# Tuning a minibinder against TsaE, replacement by replacement

The starting design is a helical minibinder of 70 residues, and it has no well-defined seat on its target. That target is TsaE, a tRNA threonylcarbamoyladenosine biosynthesis protein from the Parcubacteria group. All structures and outcomes here are computed, and none has been confirmed by experiment.

Target sequence: MPESITNNAGETKKLAAKISLTLKGGEVIGLIGDLGSGKTVFTQGLAAALGVTEIVNSPTFVLMKEYTINDPRSTIHGFIHVDAYRLNSADELDNIGLKEYLNGPDTVVVIEWADKVKDWLPAKTIIIEFNPGRGENQRRVNFQKII

Starting binder: DLKKFEKRLKEILSPEEFKEFQEASKNKGDKRYSRNKRVAIIRKALDEGKLKLEDLLEFGDDIEEIVFNQ

This is the structural model for those sequences.
């Protein structure tokens, strides 16, 4: 599986921009890593590269935020940001209606703390794992698929 | 260094596609239109299997400048 090294927030956002080029709509991306590992920074970079113009912050207490991409040349028009940190079980994602967004072929769903909802994740979910690197700000970013 | 990714694109794109990419890169007018055109060319190459994720990671230092910020 590919691995990338990033040394700061800017490099993490640039990595997200590269990954955005592989997305067509309908993808689910699960982000795994400790607090402060770069998950939200990655999400911000990905959203910006896909054309989200609003400020992207972690949903936290509301669990999910929906953003619209108004670029008629893009195949992607919806960006859903989910934060599973506070969930006690994956069933809570069904209660907020997230499943209906997964059936949208023009929507990208990003789930922070995806390891907490692993059993709920669709087949072919893209998993991105953020681990410490050498030094304070370095991260090792690994890409894999479920199943 | 900025030319390494561009050389790779020249090898894998048709002459017409590469010319389009270079013309979009030189367009000083509407920068958003030019960026969208470059992005579309790269996405098509990825869709066709001509360009892989590993290429983006290997040559990544130049990608944001060449594709998104020119």
């Amino acid at each position: 599986m590919p691995e990338s090294i990033t040394n700061n927030a800017g490099e993490t956002k640039k990595l997200a921009a590269k990954i955005s080029l592989t997305l067509k709509g309908g993808e689910v991306i699960g982000l795994i890593g400790d607090l402060g590992s770069g998950k939200t920074v990655f999400t911000q970079g990905l959203a910006a590269a896909l054309g989200v113009t609003e400020i992207v912050n972690s949903p936290t207490f509301v669990l999910m935020k929906e953003y619209t991409i108004n670029d008629p040349r893009s195949t992607i028009h919806g960006f859903i940001h989910v934060d599973a940190y506070r969930l006690n079980s994956a069933d809570e994602l069904d209660n907020i209606g997230l499943k209906e967004y997964l059936n949208g072929p023009d929507t990208v769903v990003v789930i922070e703390w995806a390891d907490k909802v692993k059993d709920w994740l669709p087949a072919k979910t893209i998993i991105i794992e953020f681990n410490p690197g050498r030094g304070e700000n370095q991260r090792r970013v690994n890409f894999q698929k479920i199943i | 260094d900025l030319k390494k990714f561009e050389k790779r694109l020249k090898e894998i794109l048709s002459p017409e596609e590469f010319k389009e990419f270079q013309e979009a890169s030189k367009n000083k007018g509407d920068k958003r239109y030019s960026r969208n055109k470059r992005v579309a060319i790269i996405r098509k190459a990825l869709d066709e299997g001509k360009l892989k994720l590993e290429d983006l990671l290997e040559f990544g230092d130049d990608i944001e400048e060449i594709v998104f910020n020119q």

Each variant makes replacements in the binder and is compared with the parent sequence, the best design up to that point.

## K28R, N36K and R43Q

Q: Is the predicted effect of K28R, N36K and R43Q on affinity positive, negative or null?

A: Roughly null. These replacements exchange polar side chains in a binder loop and in helix 3. Neither version settles on the target, so there are no reliable contacts to compare, and the parent stays.

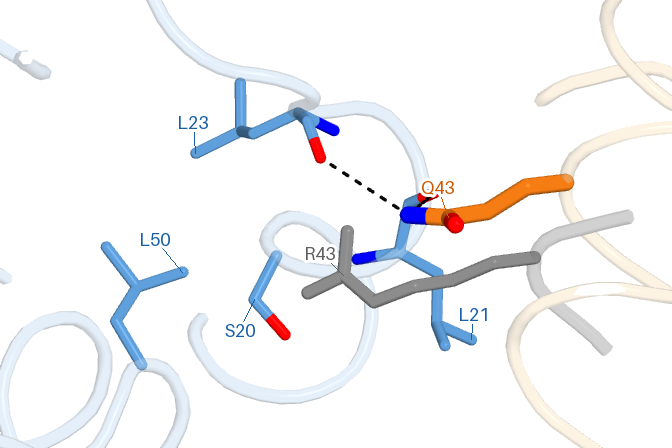
R43Q near target Ser20, Leu21, Leu23 and Leu50, with the old side chain gray, the new one orange and target residues blue. Each close-up shows one of several predicted models, with close polar atoms joined by dashes; some don't hold up in repeat predictions, and the text doesn't count them.

## N36S and E64I

Q: Do N36S and E64I compromise modelled binding relative to the parent sequence?

A: No, they improve it, and the binder now takes a definite position. Ser36, in helix 3, hydrogen-bonds to Asp71 and Arg73 in a target loop. Ile64, in helix 5, lies against Lys14, Ala17 and Lys18 on a target helix, where alanine and the greasy lysine stems plausibly suit isoleucine. Either replacement could be responsible, and both carry forward.

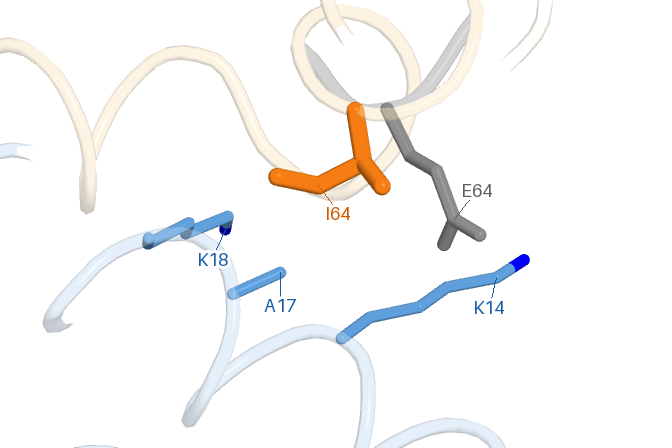
E64I beside target Lys14, Ala17 and Lys18.

## L46N and L53W

Q: Should I expect L46N and L53W to boost binding?

A: No, expect a steep decline. In the parent, which stays, Leu46 in helix 3 touches target Leu21, and Leu53 in helix 4 meets target Ile19 and Thr22. The variant has no dependable placement. A polar amide or a bulky indole could each disturb this largely nonpolar contact.

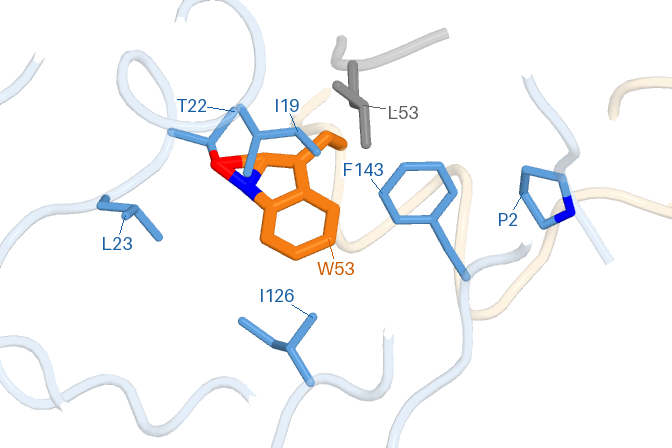
L53W among target Pro2, Ile19, Thr22 and Leu23.

## V39I and L46V

Q: Is the variant with V39I and L46V likely to gain or lose affinity?

A: It is likely to gain a great deal, and it becomes the parent. Ile39 keeps valine's contact with target Leu21, while position 46 shifts from target Leu21 to Thr22. Binder Tyr33 and Arg43 gain hydrogen bonds to target Arg73 and Ser74 respectively, though Ser36 loses its bond to Arg73. Together, one larger and one smaller hydrophobic side chain may seat helix 3 better.

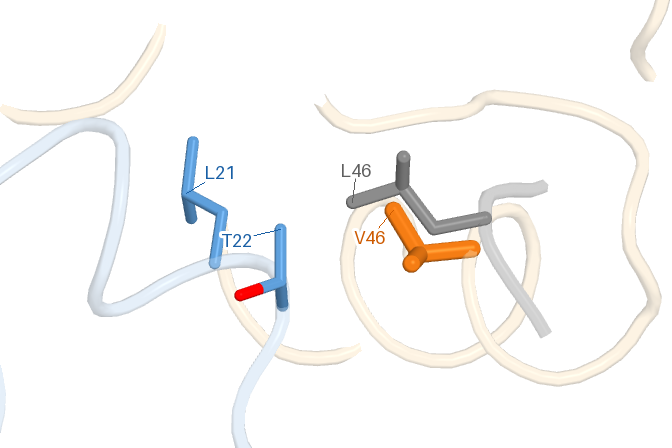
L46V next to target Leu21 and Thr22.

## L53A and F68M

Q: Could L53A and F68M cost the binder some of its predicted grip?

A: Yes, the grip loosens sharply, and the parent stays. Alanine probably cannot reach target Ile19 and Thr22 as Leu53 does. In helix 5, flexible methionine replaces a ring that rests on target Ala17, Leu21 and Ala49. With both changed, the binder has no clear position.

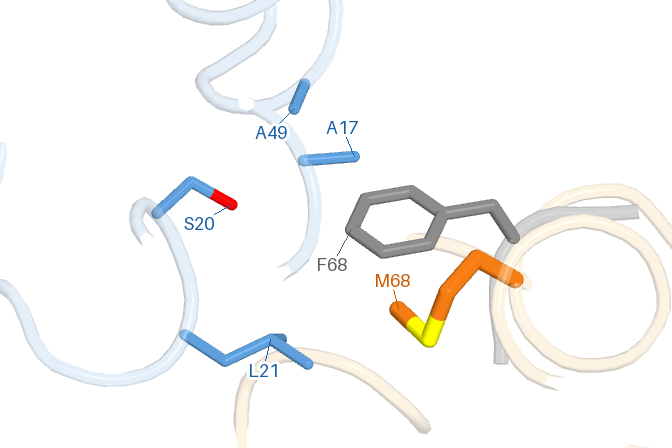
F68M, laid onto the earlier design's pose, with target Ala17, Ser20, Leu21 and Ala49.

## S36E and G60D

Q: What happens to predicted binding with S36E and G60D?

A: It goes down, so the parent stays. Glu36 forms a salt bridge with target Arg73, but trades serine's hydrogen bond to target Asp71 for a close approach of like charges. In a binder loop, Asp60 pairs with target Lys18, which Gly60 held through its backbone. Binder Asp61 switches its salt bridge from Lys18 to Lys14. Repulsion or the loss of glycine's flexibility may outweigh the new pairings.

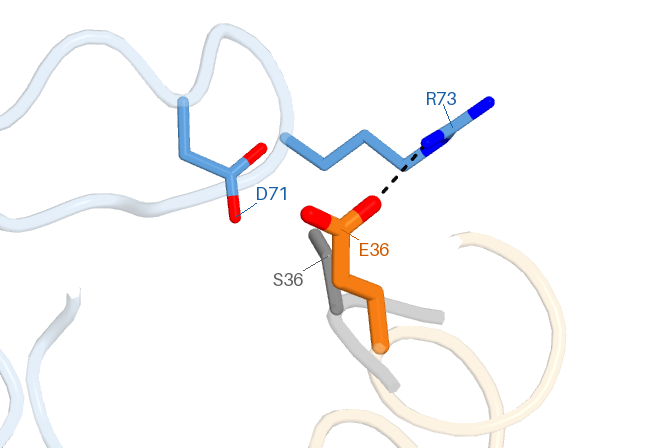
S36E beside target Asp71 and Arg73.

## L56F and G60W

Q: Is the computed effect of L56F and G60W on affinity positive, negative or null?

A: Strongly negative, and the parent stays. Leu56, in helix 4, normally touches target Leu21, and Gly60 offers its backbone to target Lys18. With aromatic rings at both positions, the docking becomes uncertain, perhaps through crowding or a distorted loop.

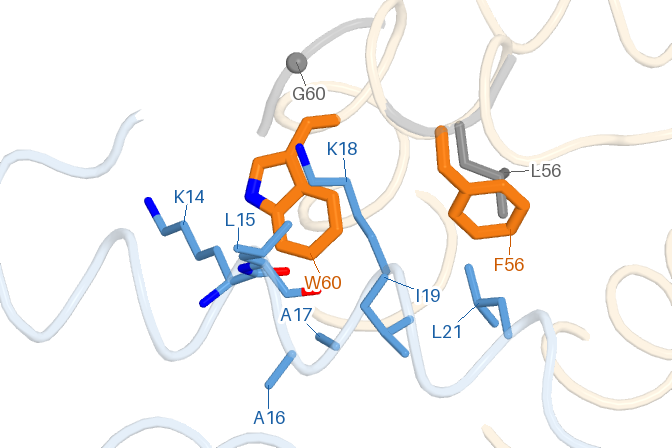
G60W and L56F, laid onto the earlier design's pose, along the target stretch from Lys14 to Leu21.

## R32K, L53F and F68Y

Q: Do R32K, L53F and F68Y compromise predicted binding?

A: Yes, severely, so none is kept. Arg32, in helix 3, has no consistent target contact in the parent, making the other two likelier culprits. Phe53 adds bulk by target Ile19 and Thr22, and Tyr68 brings a hydroxyl to the nonpolar patch of target Ala17, Leu21 and Ala49. The variant cannot be placed reliably.

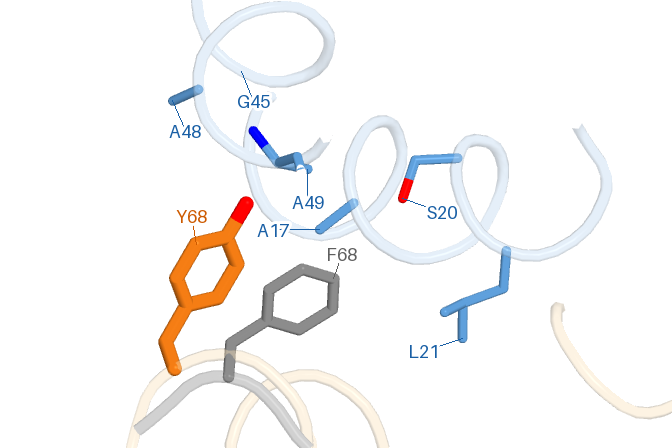
F68Y near target Ala17, Leu21, Ala48 and Ala49.

## Y33T

Q: Should I expect Y33T to boost binding?

A: No, expect little change. Tyr33, in helix 3, leans on target Arg73 and hydrogen-bonds to it, whereas threonine only grazes it. Binder Arg43 also loses its bond to target Ser74. These contacts appear dispensable, but the parent stays.

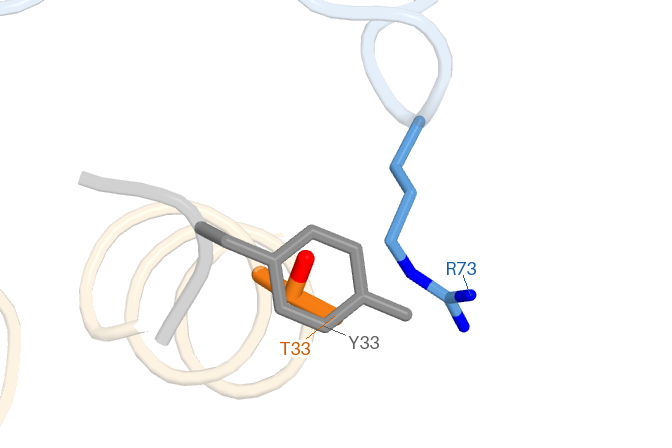
Y33T beside target Arg73.

## S36T, I42V and L57M

Q: Is the variant with S36T, I42V and L57M likely to gain or lose affinity?

A: It is likely to lose a lot, and is dropped. Thr36 keeps the hydrogen bond to target Asp71, and Val42, in helix 3, still touches target Leu21. Met57, in helix 4, presses on target Leu15, which leucine only brushes. Binder Ile39 loses target Leu21, and Arg43 loses target Ser74. Helix 3 may shift, but the contacts do not explain so large a fall.

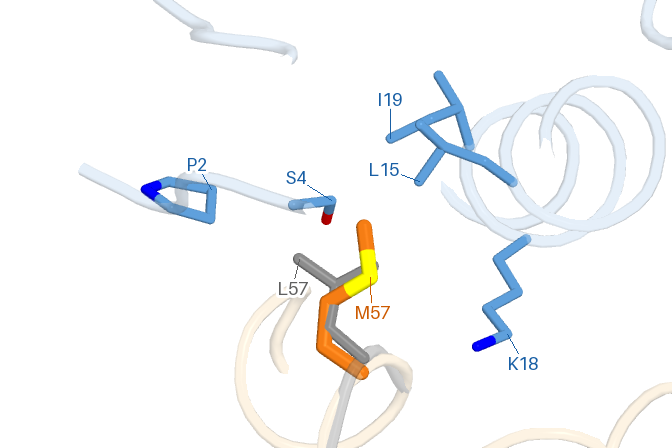
L57M among target Pro2, Ser4, Leu15, Lys18 and Ile19.

## K37R and I63N

Q: Could K37R and I63N cost the binder some of its modelled grip?

A: No, the grip stays about the same, and the parent remains. Position 37, in helix 3, still holds a positive charge near target Arg73. Asn63, in helix 5, gives up isoleucine's contact with target Lys18. Other changes may compensate: binder Phe59 takes over Gly60's backbone bond to Lys18, and binder Glu65 pairs with target Lys14 as Ile64 leaves it.

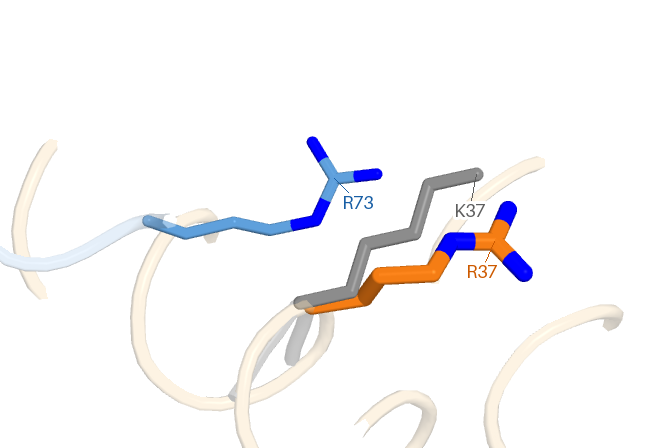
K37R beside target Arg73.

## K37E, I42V and K52T

Q: What happens to binding with K37E, I42V and K52T?

A: It likely goes up, and all three carry forward. Glu37 turns a like-charge encounter with target Arg73 into a salt bridge. Val42 keeps touching target Leu21, although binder Ile39 loses that contact. Loop position 52 makes no lasting target contact either way. Removing the repulsion is a plausible cause, but this variant cannot isolate it.

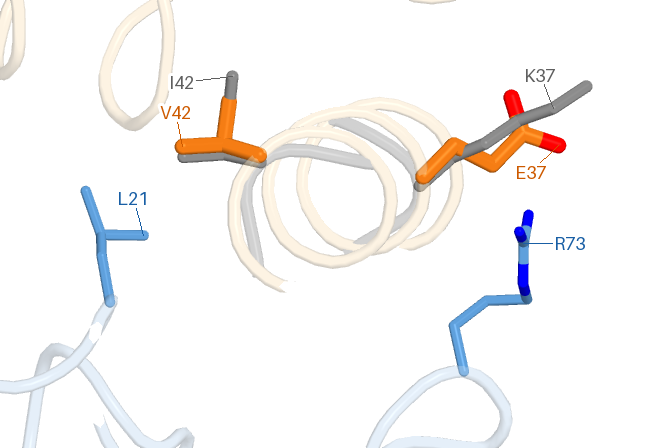
K37E and I42V with target Arg73 and Leu21.

## I63V

Q: Is the predicted effect of I63V on affinity positive, negative or null?

A: Positive, and this variant becomes the parent. Valine lies against target Lys18 just as isoleucine does, and binder Ile39 regains target Leu21. Trimming one carbon may let the binder settle more snugly against the target helix.

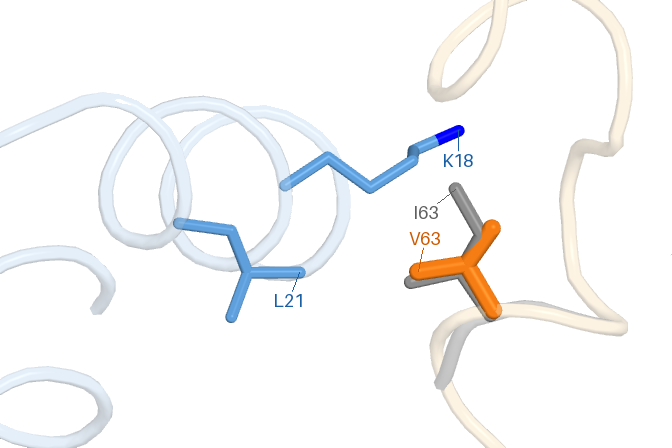
I63V near target Lys18 and Leu21.

## L57D and I64E

Q: Do L57D and I64E compromise computed binding?

A: Yes, heavily, so the parent stays. Asp57 gains a salt bridge with target Lys18, and Glu64 still touches target Lys14. However, binder Tyr33 and Ser36 lose target Pro72, and Ser36 loses a bond to the backbone of target Arg73. Charges seem poor substitutes for these hydrophobic side chains, even beside lysines.

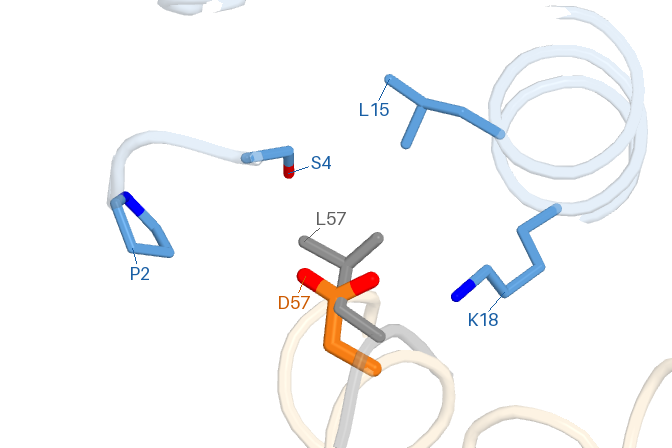
L57D near target Pro2, Ser4, Leu15 and Lys18.

## L57F, V63R and F68M

Q: Should I expect L57F, V63R and F68M to boost binding?

A: No, expect a large decline, with no settled placement. Phe57 adds bulk where leucine skims the target, Arg63 puts positive charge where valine meets target Lys18, and Met68 removes the ring from target Ala17, Leu21 and Ala49. Any of them could contribute, and none is kept.

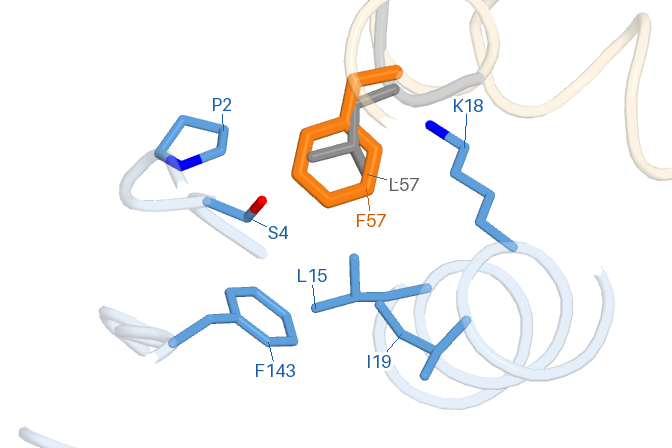
L57F among target Pro2, Ser4, Leu15, Lys18, Ile19 and Phe143.

## E37L

Q: Is the E37L variant likely to gain or lose affinity?

A: Likely neither, so the parent stays. Leucine still rests against target Arg73 without the salt bridge, while binder Tyr33 and Ser36 slip off target Pro72. Since leucine matches glutamate, and arginine roughly matches lysine, avoiding positive charge may matter more here than pairing charges.

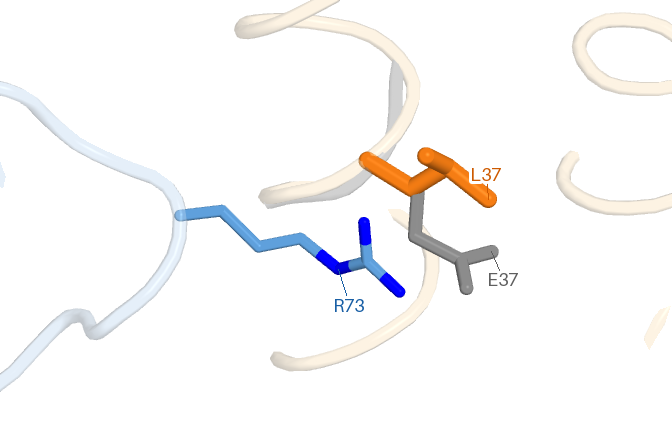
E37L beside target Arg73.

## What TsaE wants from a binder

The best design is the I63V variant, which also carries N36S, K37E, V39I, I42V, L46V, K52T and E64I. It is predicted to bind far better than the start, with a well-defined interface.

Final binder: DLKKFEKRLKEILSPEEFKEFQEASKNKGDKRYSRSERIAIVRKAVDEGKLTLEDLLEFGDDVIEIVFNQ

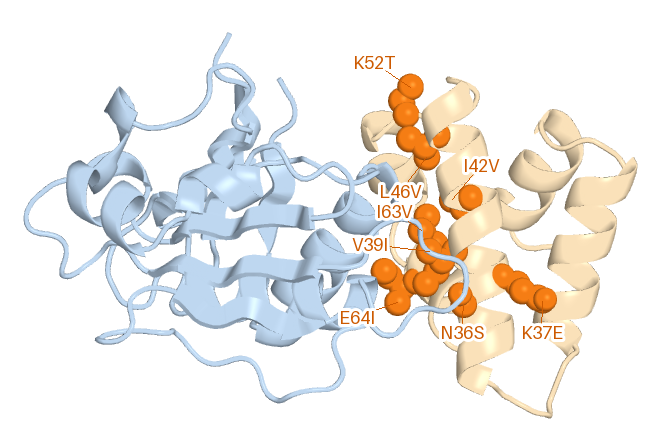
The final complex, with the target pale blue, the binder pale orange and side chains that differ from the start as orange spheres.

The predictions favor closely fitted hydrophobic side chains along the target helix. Binder Ile39, Val42, Leu56 and Phe68 surround target Leu21, Val46 and Leu53 cover target Thr22, and Val63 and Ile64 meet target Lys18 and Lys14.

Around this core, they favor polar contacts. The binder's small Ser36 bonds to target Asp71, and its Arg43 reaches target Ser74 and the backbone of Ser20 and Leu23. Binder Asp47 and Asp61 pair with target Lys24 and Lys14. Near target Arg73, position 37 accepts glutamate or leucine, and position 33 tolerates threonine.

The predictions argue against replacing binder Leu53, Leu57, Gly60 or Phe68, or enlarging Ser36, although those changes always come in combination, so individual blame is uncertain. Above all, avoid trading a good nonpolar fit for extra bulk or an extra salt bridge.